Q: How does an antibody grip a surface where exposed hydrophobic side chains lie beside a cluster of carboxylates, which are costly to pull out of water? That is the problem posed by this acyl carrier protein from Alphaproteobacteria.

The target sequence is: METSTRVIAVLQKSLMLDPERFAPTALLVDDLGVSSLDRFELLMDLEDEFKIEMNETELVSVRTVGDLTAYIQARLAA

The starting antibody Fv is: VH: EVQLQESGPSLVKPSQTLSLTCSVTGDSITSSRWSWIRKFPGNKLEYMGYIYLFGFTQYHPSLKSRISITRDTSKNQHYLQLSSVTTEDTATYYCANGYLGYWGEGTLVTVSA VL: DIVLTQSPATLSVTPGDSVSLSCRASQSVNYHLHWYQQKSHESPRLLIKYASESVSGIPSRFSGSGSGTDFTLSINSVETEDFGMYFCQQAYGRPFTFGGGTKLEIK

Here is the predicted structure of the unmutated complex.
Amino acid sequence: METSTRVIAVLQKSLMLDPERFAPTALLVDDLGVSSLDRFELLMDLEDEFKIEMNETELVSVRTVGDLTAYIQARLAA
Amino acid sequence: EVQLQESGPSLVKPSQTLSLTCSVTGDSITSSRWSWIRKFPGNKLEYMGYIYLFGFTQYHPSLKSRISITRDTSKNQHYLQLSSVTTEDTATYYCANGYLGYWGEGTLVTVSA
Amino acid sequence: DIVLTQSPATLSVTPGDSVSLSCRASQSVNYHLHWYQQKSHESPRLLIKYASESVSGIPSRFSGSGSGTDFTLSINSVETEDFGMYFCQQAYGRPFTFGGGTKLEIK
């Protein structure tokens, strides 16, 4: 299953939004409403799904669904 | 390799605050969860809490009024403070990266008058 | 709190035997169940993550199975270095909890 599909599944489960809302250009905060509390639960869910470690200094530049997918792809390759 | 080391006093008096430091080498504490676990006499393990990305913390509900986990990312250290200790807080205290399986060596803290 | 019940409390075996250790959760933890080994005077060591996933540096004789509420750690052909305590831990519900442990000892 593609990384992007798995990312969207985690987002959809966490945010309870229709899948068409998760275009690569969709802004996590402004378009999808990710709050500070939802963010920590979402990040932990993503780490569990992909079995990766995230780094907060690297995450500061992650703003869109596409950015998030690319970040996770980079962590999986590492 | 990632290594963790606990440090702090081995003897604390009742009603005082237990303060421990976890020093991490080989990885940055800006990644993942960094946890405190204690092992009581009799081999009972308790997950005390963790500090996560951006400084987010979660604590065991029974400890929430007495526990604080903080960090200093410039020193790559995180800290446990447990206030108002009693003899029931006597345990070996470990710091750990909660999902990668890296644990410190542990430090025995005895609470005694 | 999610209670993890480990059985048996003590398991006495001869090196070369194959054994299974049980961990039962009071409610589903999905696959978020991890196994740790702790030998005397040592820190816990992660053996199996996410119920069944291998961990780098851990001998292949250790394997895990199960999901939901029933989990098993299997040790194929126990070696003398394997004696010690074994704990399961769940990271699904809050707070995270450990089982009471199984002591693996020489017969």

A: It needs both nonpolar cover and polar partners. Binder residues here carry HC or LC for heavy or light chain, numbered sequentially along each. At the start, HC Tyr50, Tyr52, Phe54 and Phe56 cover the target's Phe40, Leu43 and Met44, while HC Arg71 pairs with target Glu56. All structures and outcomes here come from computation, and none from measurement.

Q: What happens with HC p.Leu53Pro and LC p.Tyr50Phe together?

A: The modelled interaction gets much weaker. In the baseline, HC Leu53 rests against target Met54 and Glu56, and LC Tyr50 hydrogen-bonds to target Asp48. Proline may distort the loop, and phenylalanine lacks the bonding hydroxyl, but the variant has no reliable placement to show either effect.

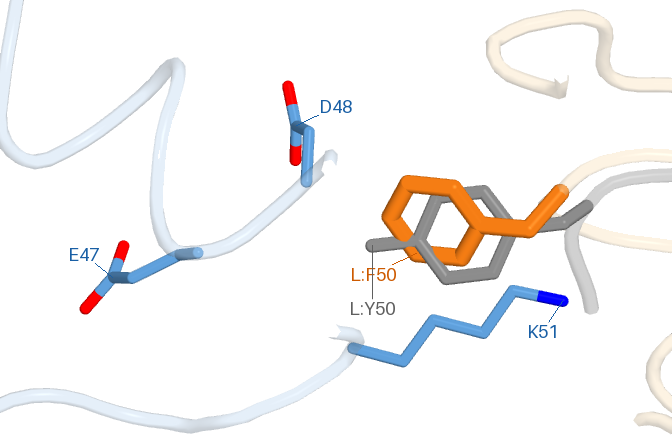
LC p.Tyr50Phe is shown with the old side chain gray, the new one orange, and target Glu47, Asp48 and Lys51 blue. These views use one predicted model apiece and draw its polar contacts as dashes; the discussion ignores those that don't recur across predictions.

Q: And HC p.Leu100Ala?

A: The modelled interaction is essentially unchanged, so the baseline stays. This CDR-H3 leucine lies against target Glu53, which alanine hardly reaches. Either a hydrocarbon contributes little beside that carboxylate, or new hydrogen bonds from HC Ser31, Ser32 and Tyr99 compensate.

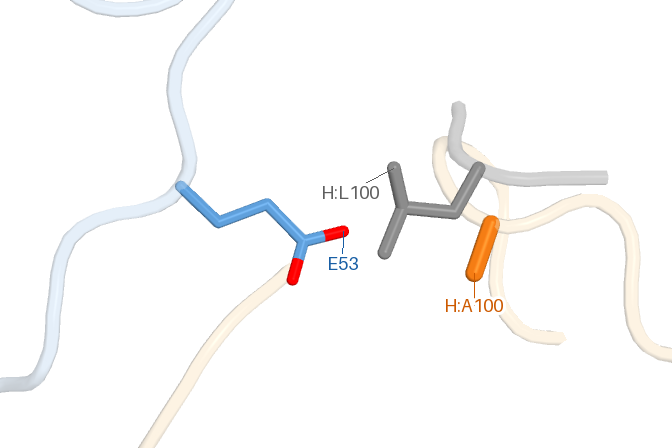
HC p.Leu100Ala is shown beside target Glu53.

Q: What about HC p.Leu53Tyr with LC p.Tyr50Lys?

A: That is expected to hurt badly. The new contacts cannot be read with confidence. Tyrosine may crowd the leucine's place at target Met54 and Glu56, while lysine puts a positive charge where a ring lay against target Lys51.

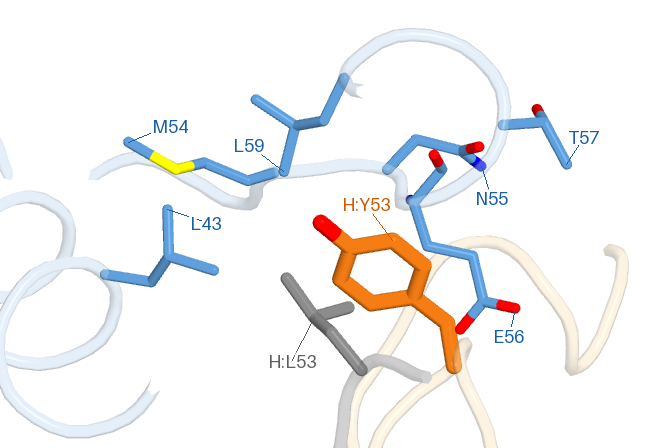
HC p.Leu53Tyr is overlaid on the baseline pose near target Leu43, Met54 and Glu56.

Q: How does HC p.Tyr52Arg fare with LC p.Tyr50Asn?

A: The modelled interaction becomes far weaker. HC Tyr52 in CDR-H2 contacts target Leu43, Met44 and Glu47, and LC Tyr50 meets target Asp48 and Lys51. Losing both rings plausibly costs packing, though the variant's structure is too uncertain to tell.

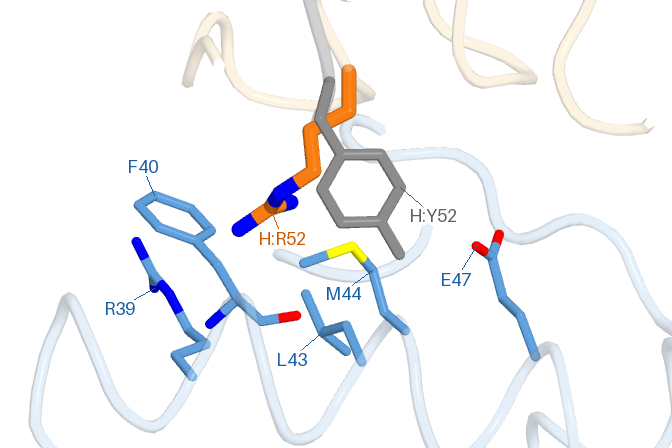
HC p.Tyr52Arg is overlaid on the baseline pose near target Leu43, Met44 and Glu47.

Q: What does HC p.Leu100Arg do?

A: It is expected to help, and this variant becomes the baseline. Arginine keeps the leucine's contact with target Glu53 and adds a salt bridge, the likely source of the gain. Elsewhere, HC Ser32 gains a hydrogen bond to the same glutamate, and HC Phe54 reaches target Leu43.

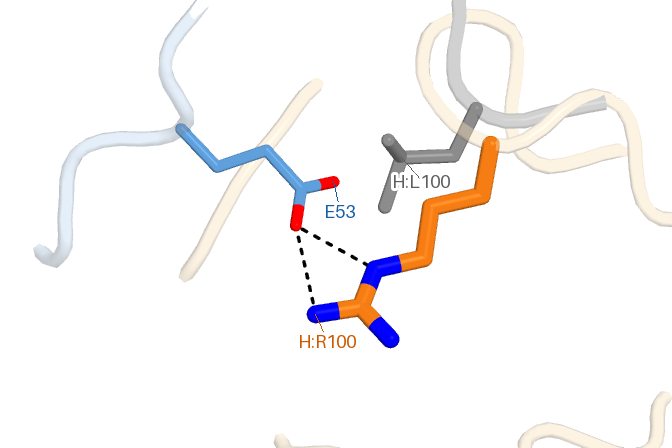
HC p.Leu100Arg is shown beside target Glu53.

Q: And HC p.Leu53Tyr combined with HC p.Tyr99Phe?

A: The pair is expected to hurt greatly. HC Tyr53 retains the leucine's contacts and adds hydrogen bonds to target Glu47 and the Met54 backbone. HC Phe99 still meets target Glu53, but gives up the tyrosine's contacts with target Lys51 and Ile52, including a backbone hydrogen bond. HC Thr30 also loses its bond to target Asn55. The losses may outweigh the gains, but neither swap can be singled out.

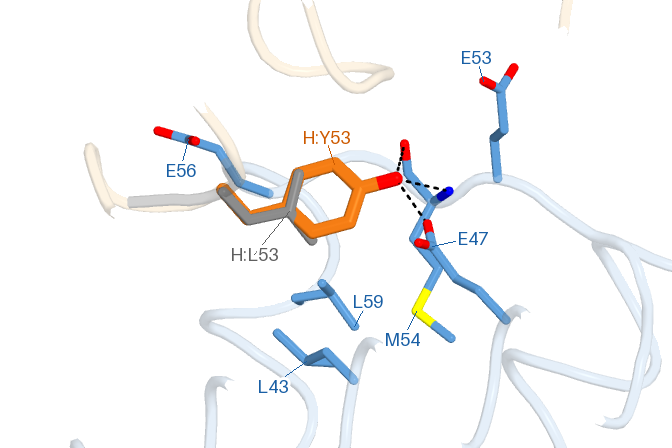
HC p.Leu53Tyr is shown among target Glu47, Met54 and Glu56.

Q: What comes of HC p.Tyr50Val?

A: A much weaker modelled interaction. This CDR-H2 tyrosine leans on target Met44, and with valine the complex is no longer confidently predicted. Methionine sits well against aromatic rings, and a short, branched side chain probably cannot supply that surface.

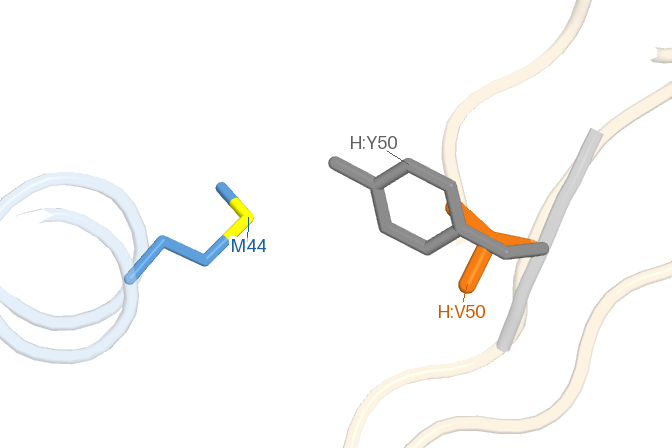
HC p.Tyr50Val is overlaid on the baseline pose beside target Met44.

Q: How about HC p.Gly55Arg with HC p.Phe56Leu?

A: They are expected to hurt severely, and the contacts do little to explain it. Leucine meets target Phe40 as phenylalanine does, and arginine, like glycine, only grazes target Glu56. The loop may depend on backbone angles that glycine adopts easily.

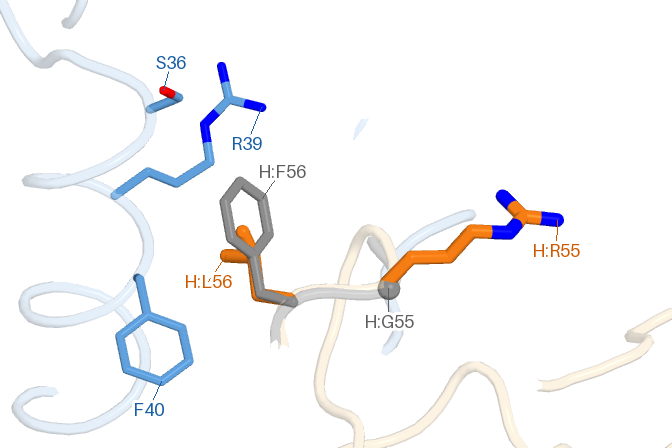
HC p.Gly55Arg and p.Phe56Leu are shown with target Ser36, Arg39 and Phe40.

Q: And HC p.Arg100Asn?

A: The modelled interaction weakens sharply. Asparagine is short and neutral, so the salt bridge to target Glu53 disappears along with most of the contact. This supports the idea that charge and reach matter here.

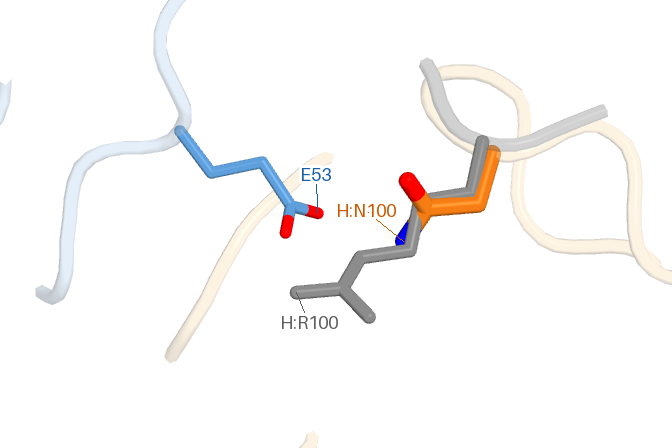
HC p.Arg100Asn is shown beside target Glu53.

Q: What follows from HC p.Phe56Ser plus HC p.Tyr99Gly?

A: This variant is expected to hurt a great deal. It removes one ring from target Phe40 and another from target Lys51, Ile52 and Glu53. No dependable arrangement emerges, perhaps because such small residues leave both patches uncovered.

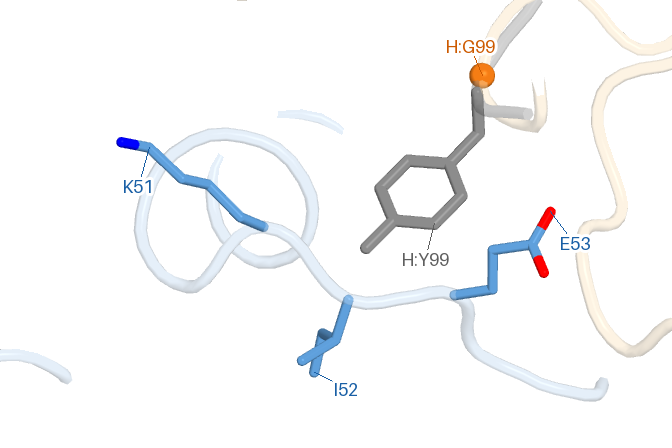
HC p.Tyr99Gly is overlaid on the baseline pose near target Lys51, Ile52 and Glu53.

Q: In CDR-H1, what do HC p.Thr30Leu and HC p.Arg33His do together?

A: They make the modelled interaction far weaker. HC Thr30 hydrogen-bonds to target Asn55, which a leucine side chain cannot do. HC Arg33 only brushes target Met44, Glu47 and Asp48, but its charge may suit that acidic neighbourhood better than a mostly neutral histidine. The variant's own contacts are uncertain.

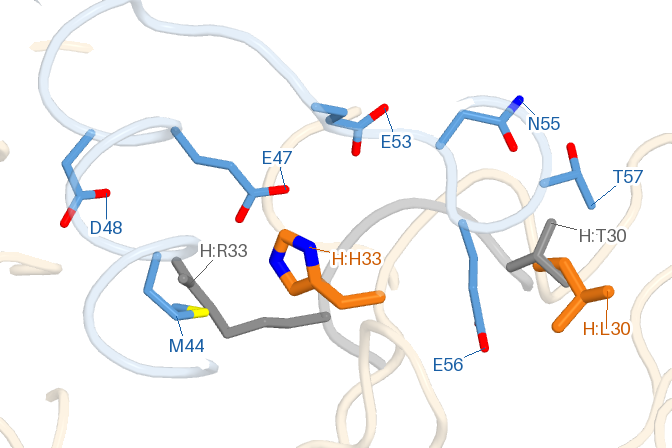
HC p.Thr30Leu and p.Arg33His are shown with target Met44, Glu47, Asp48, Asn55 and Glu56.

Q: What about HC p.Ser31Ile with HC p.Gln58Ala?

A: The modelled interaction gets stronger, and both swaps join the baseline. HC Ser31's hydrogen bonds to target Asn55 and the Met54 backbone give way to isoleucine packing against target Glu53 and Asn55. HC Asp27 also no longer sits close to target Glu53, which may ease repulsion. HC position 58 has no consistent target contact before or after, but an indirect contribution remains possible.

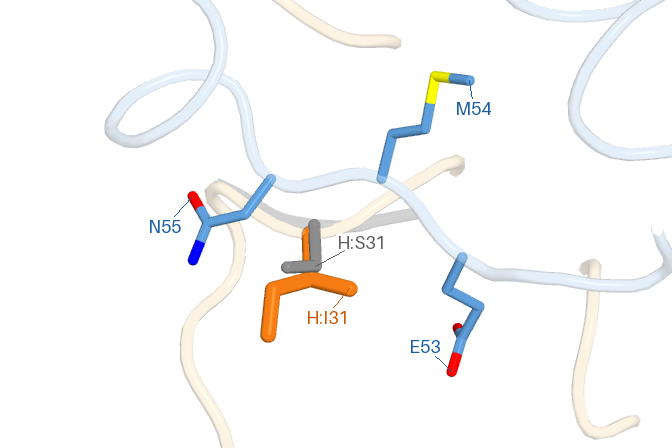
HC p.Ser31Ile is shown with target Glu53, Met54 and Asn55.

Q: And HC p.Gly55His with HC p.Phe56Tyr?

A: That combination is expected to hurt. Histidine loses the glycine's faint contact with target Glu56, while tyrosine keeps target Phe40 but loses Ser36. A loop that prefers glycine would again fit, though the swaps are not separated.

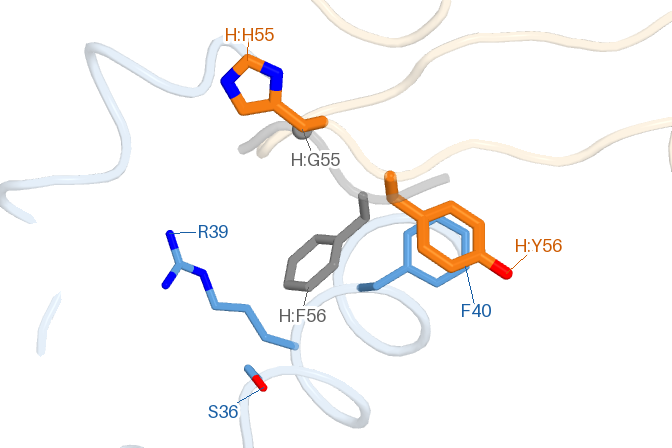
HC p.Gly55His and p.Phe56Tyr are shown with target Ser36, Arg39 and Phe40.

Q: How do HC p.Tyr52Phe and HC p.Tyr99Arg fare?

A: Together they are expected to help, and both enter the baseline. HC Phe52 sheds the tyrosine's hydrogen bonds but still lies against target Phe40, Leu43, Met44 and Glu47. HC Arg99 leaves target Lys51 and Ile52 and forms salt bridges with target Glu47 and Asp48, while LC Tyr50 loses its bond to that aspartate. Charged partners may serve these acids better than hydroxyls do, but the credit belongs to the pair.

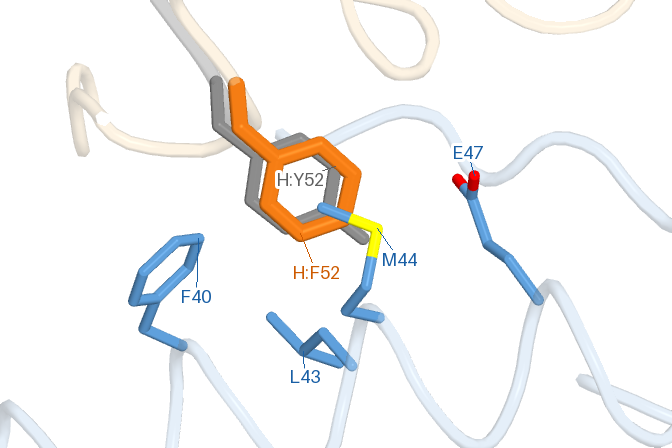
HC p.Tyr52Phe is shown against target Phe40, Leu43, Met44 and Glu47.

Q: What happens with HC p.Phe56Tyr and LC p.Arg94His?

A: The modelled interaction holds about level, and neither swap is kept. HC Tyr56 stays on target Phe40, reaches Arg39 and hydrogen-bonds to the Ser36 backbone. In CDR-L3, histidine forfeits the arginine's contact with target Phe40 and its salt bridge to target Glu41. Gain and loss may cancel.

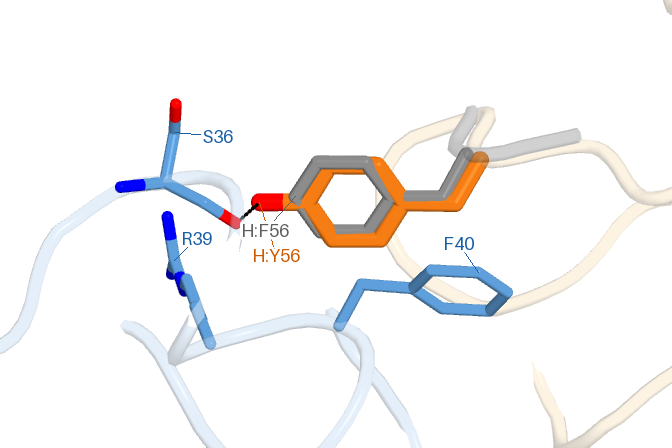
HC p.Phe56Tyr is shown with target Ser36, Arg39 and Phe40.

Q: Which design comes out best overall?

A: The one carrying HC p.Ser31Ile, p.Tyr52Phe, p.Gln58Ala, p.Tyr99Arg and p.Leu100Arg. Its modelled interaction is much stronger than the starting design's, and its interface is confidently predicted.

Its sequence is: VH: EVQLQESGPSLVKPSQTLSLTCSVTGDSITISRWSWIRKFPGNKLEYMGYIFLFGFTAYHPSLKSRISITRDTSKNQHYLQLSSVTTEDTATYYCANGRRGYWGEGTLVTVSA VL: DIVLTQSPATLSVTPGDSVSLSCRASQSVNYHLHWYQQKSHESPRLLIKYASESVSGIPSRFSGSGSGTDFTLSINSVETEDFGMYFCQQAYGRPFTFGGGTKLEIK

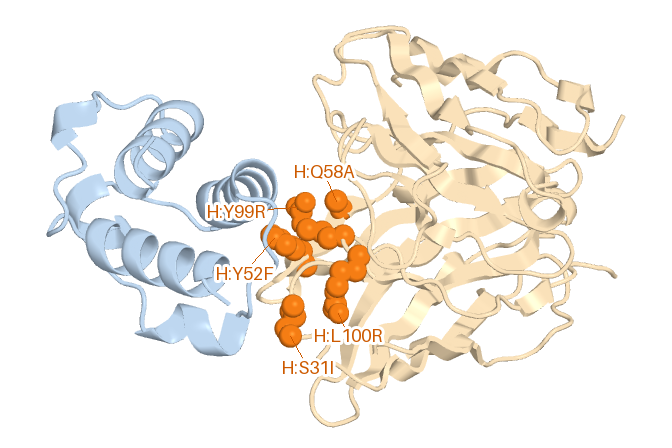
The whole final complex is shown with the target pale blue, the binder pale orange, and side chains that differ from the start as orange spheres.

Q: So what does this target want from a binder?

A: The predictions favor a hydrophobic centre bordered by long, positive side chains. Aromatic rings at HC 50, 52, 54 and 56, with HC Leu53, cover the target's Phe40, Leu43, Met44 and Met54. Arginines meet the target's acids: HC 100 at Glu53, HC 99 at Glu47 and Asp48, HC 71 at Glu56, and LC 94 at Glu41. Of these, only HC Arg100 is supported by single swaps. Along the target's loop, HC Thr30 supplies hydrogen bonds, while HC Ile31 and LC Tyr50 supply packing.

They disfavor shrinking HC Tyr50 to valine or trading HC Arg100 for a short, neutral residue. On the less certain evidence of paired swaps, they also favor keeping rings at HC 52 and 56 and leaving HC Thr30, Arg33, Leu53, Gly55 and LC Tyr50 unchanged.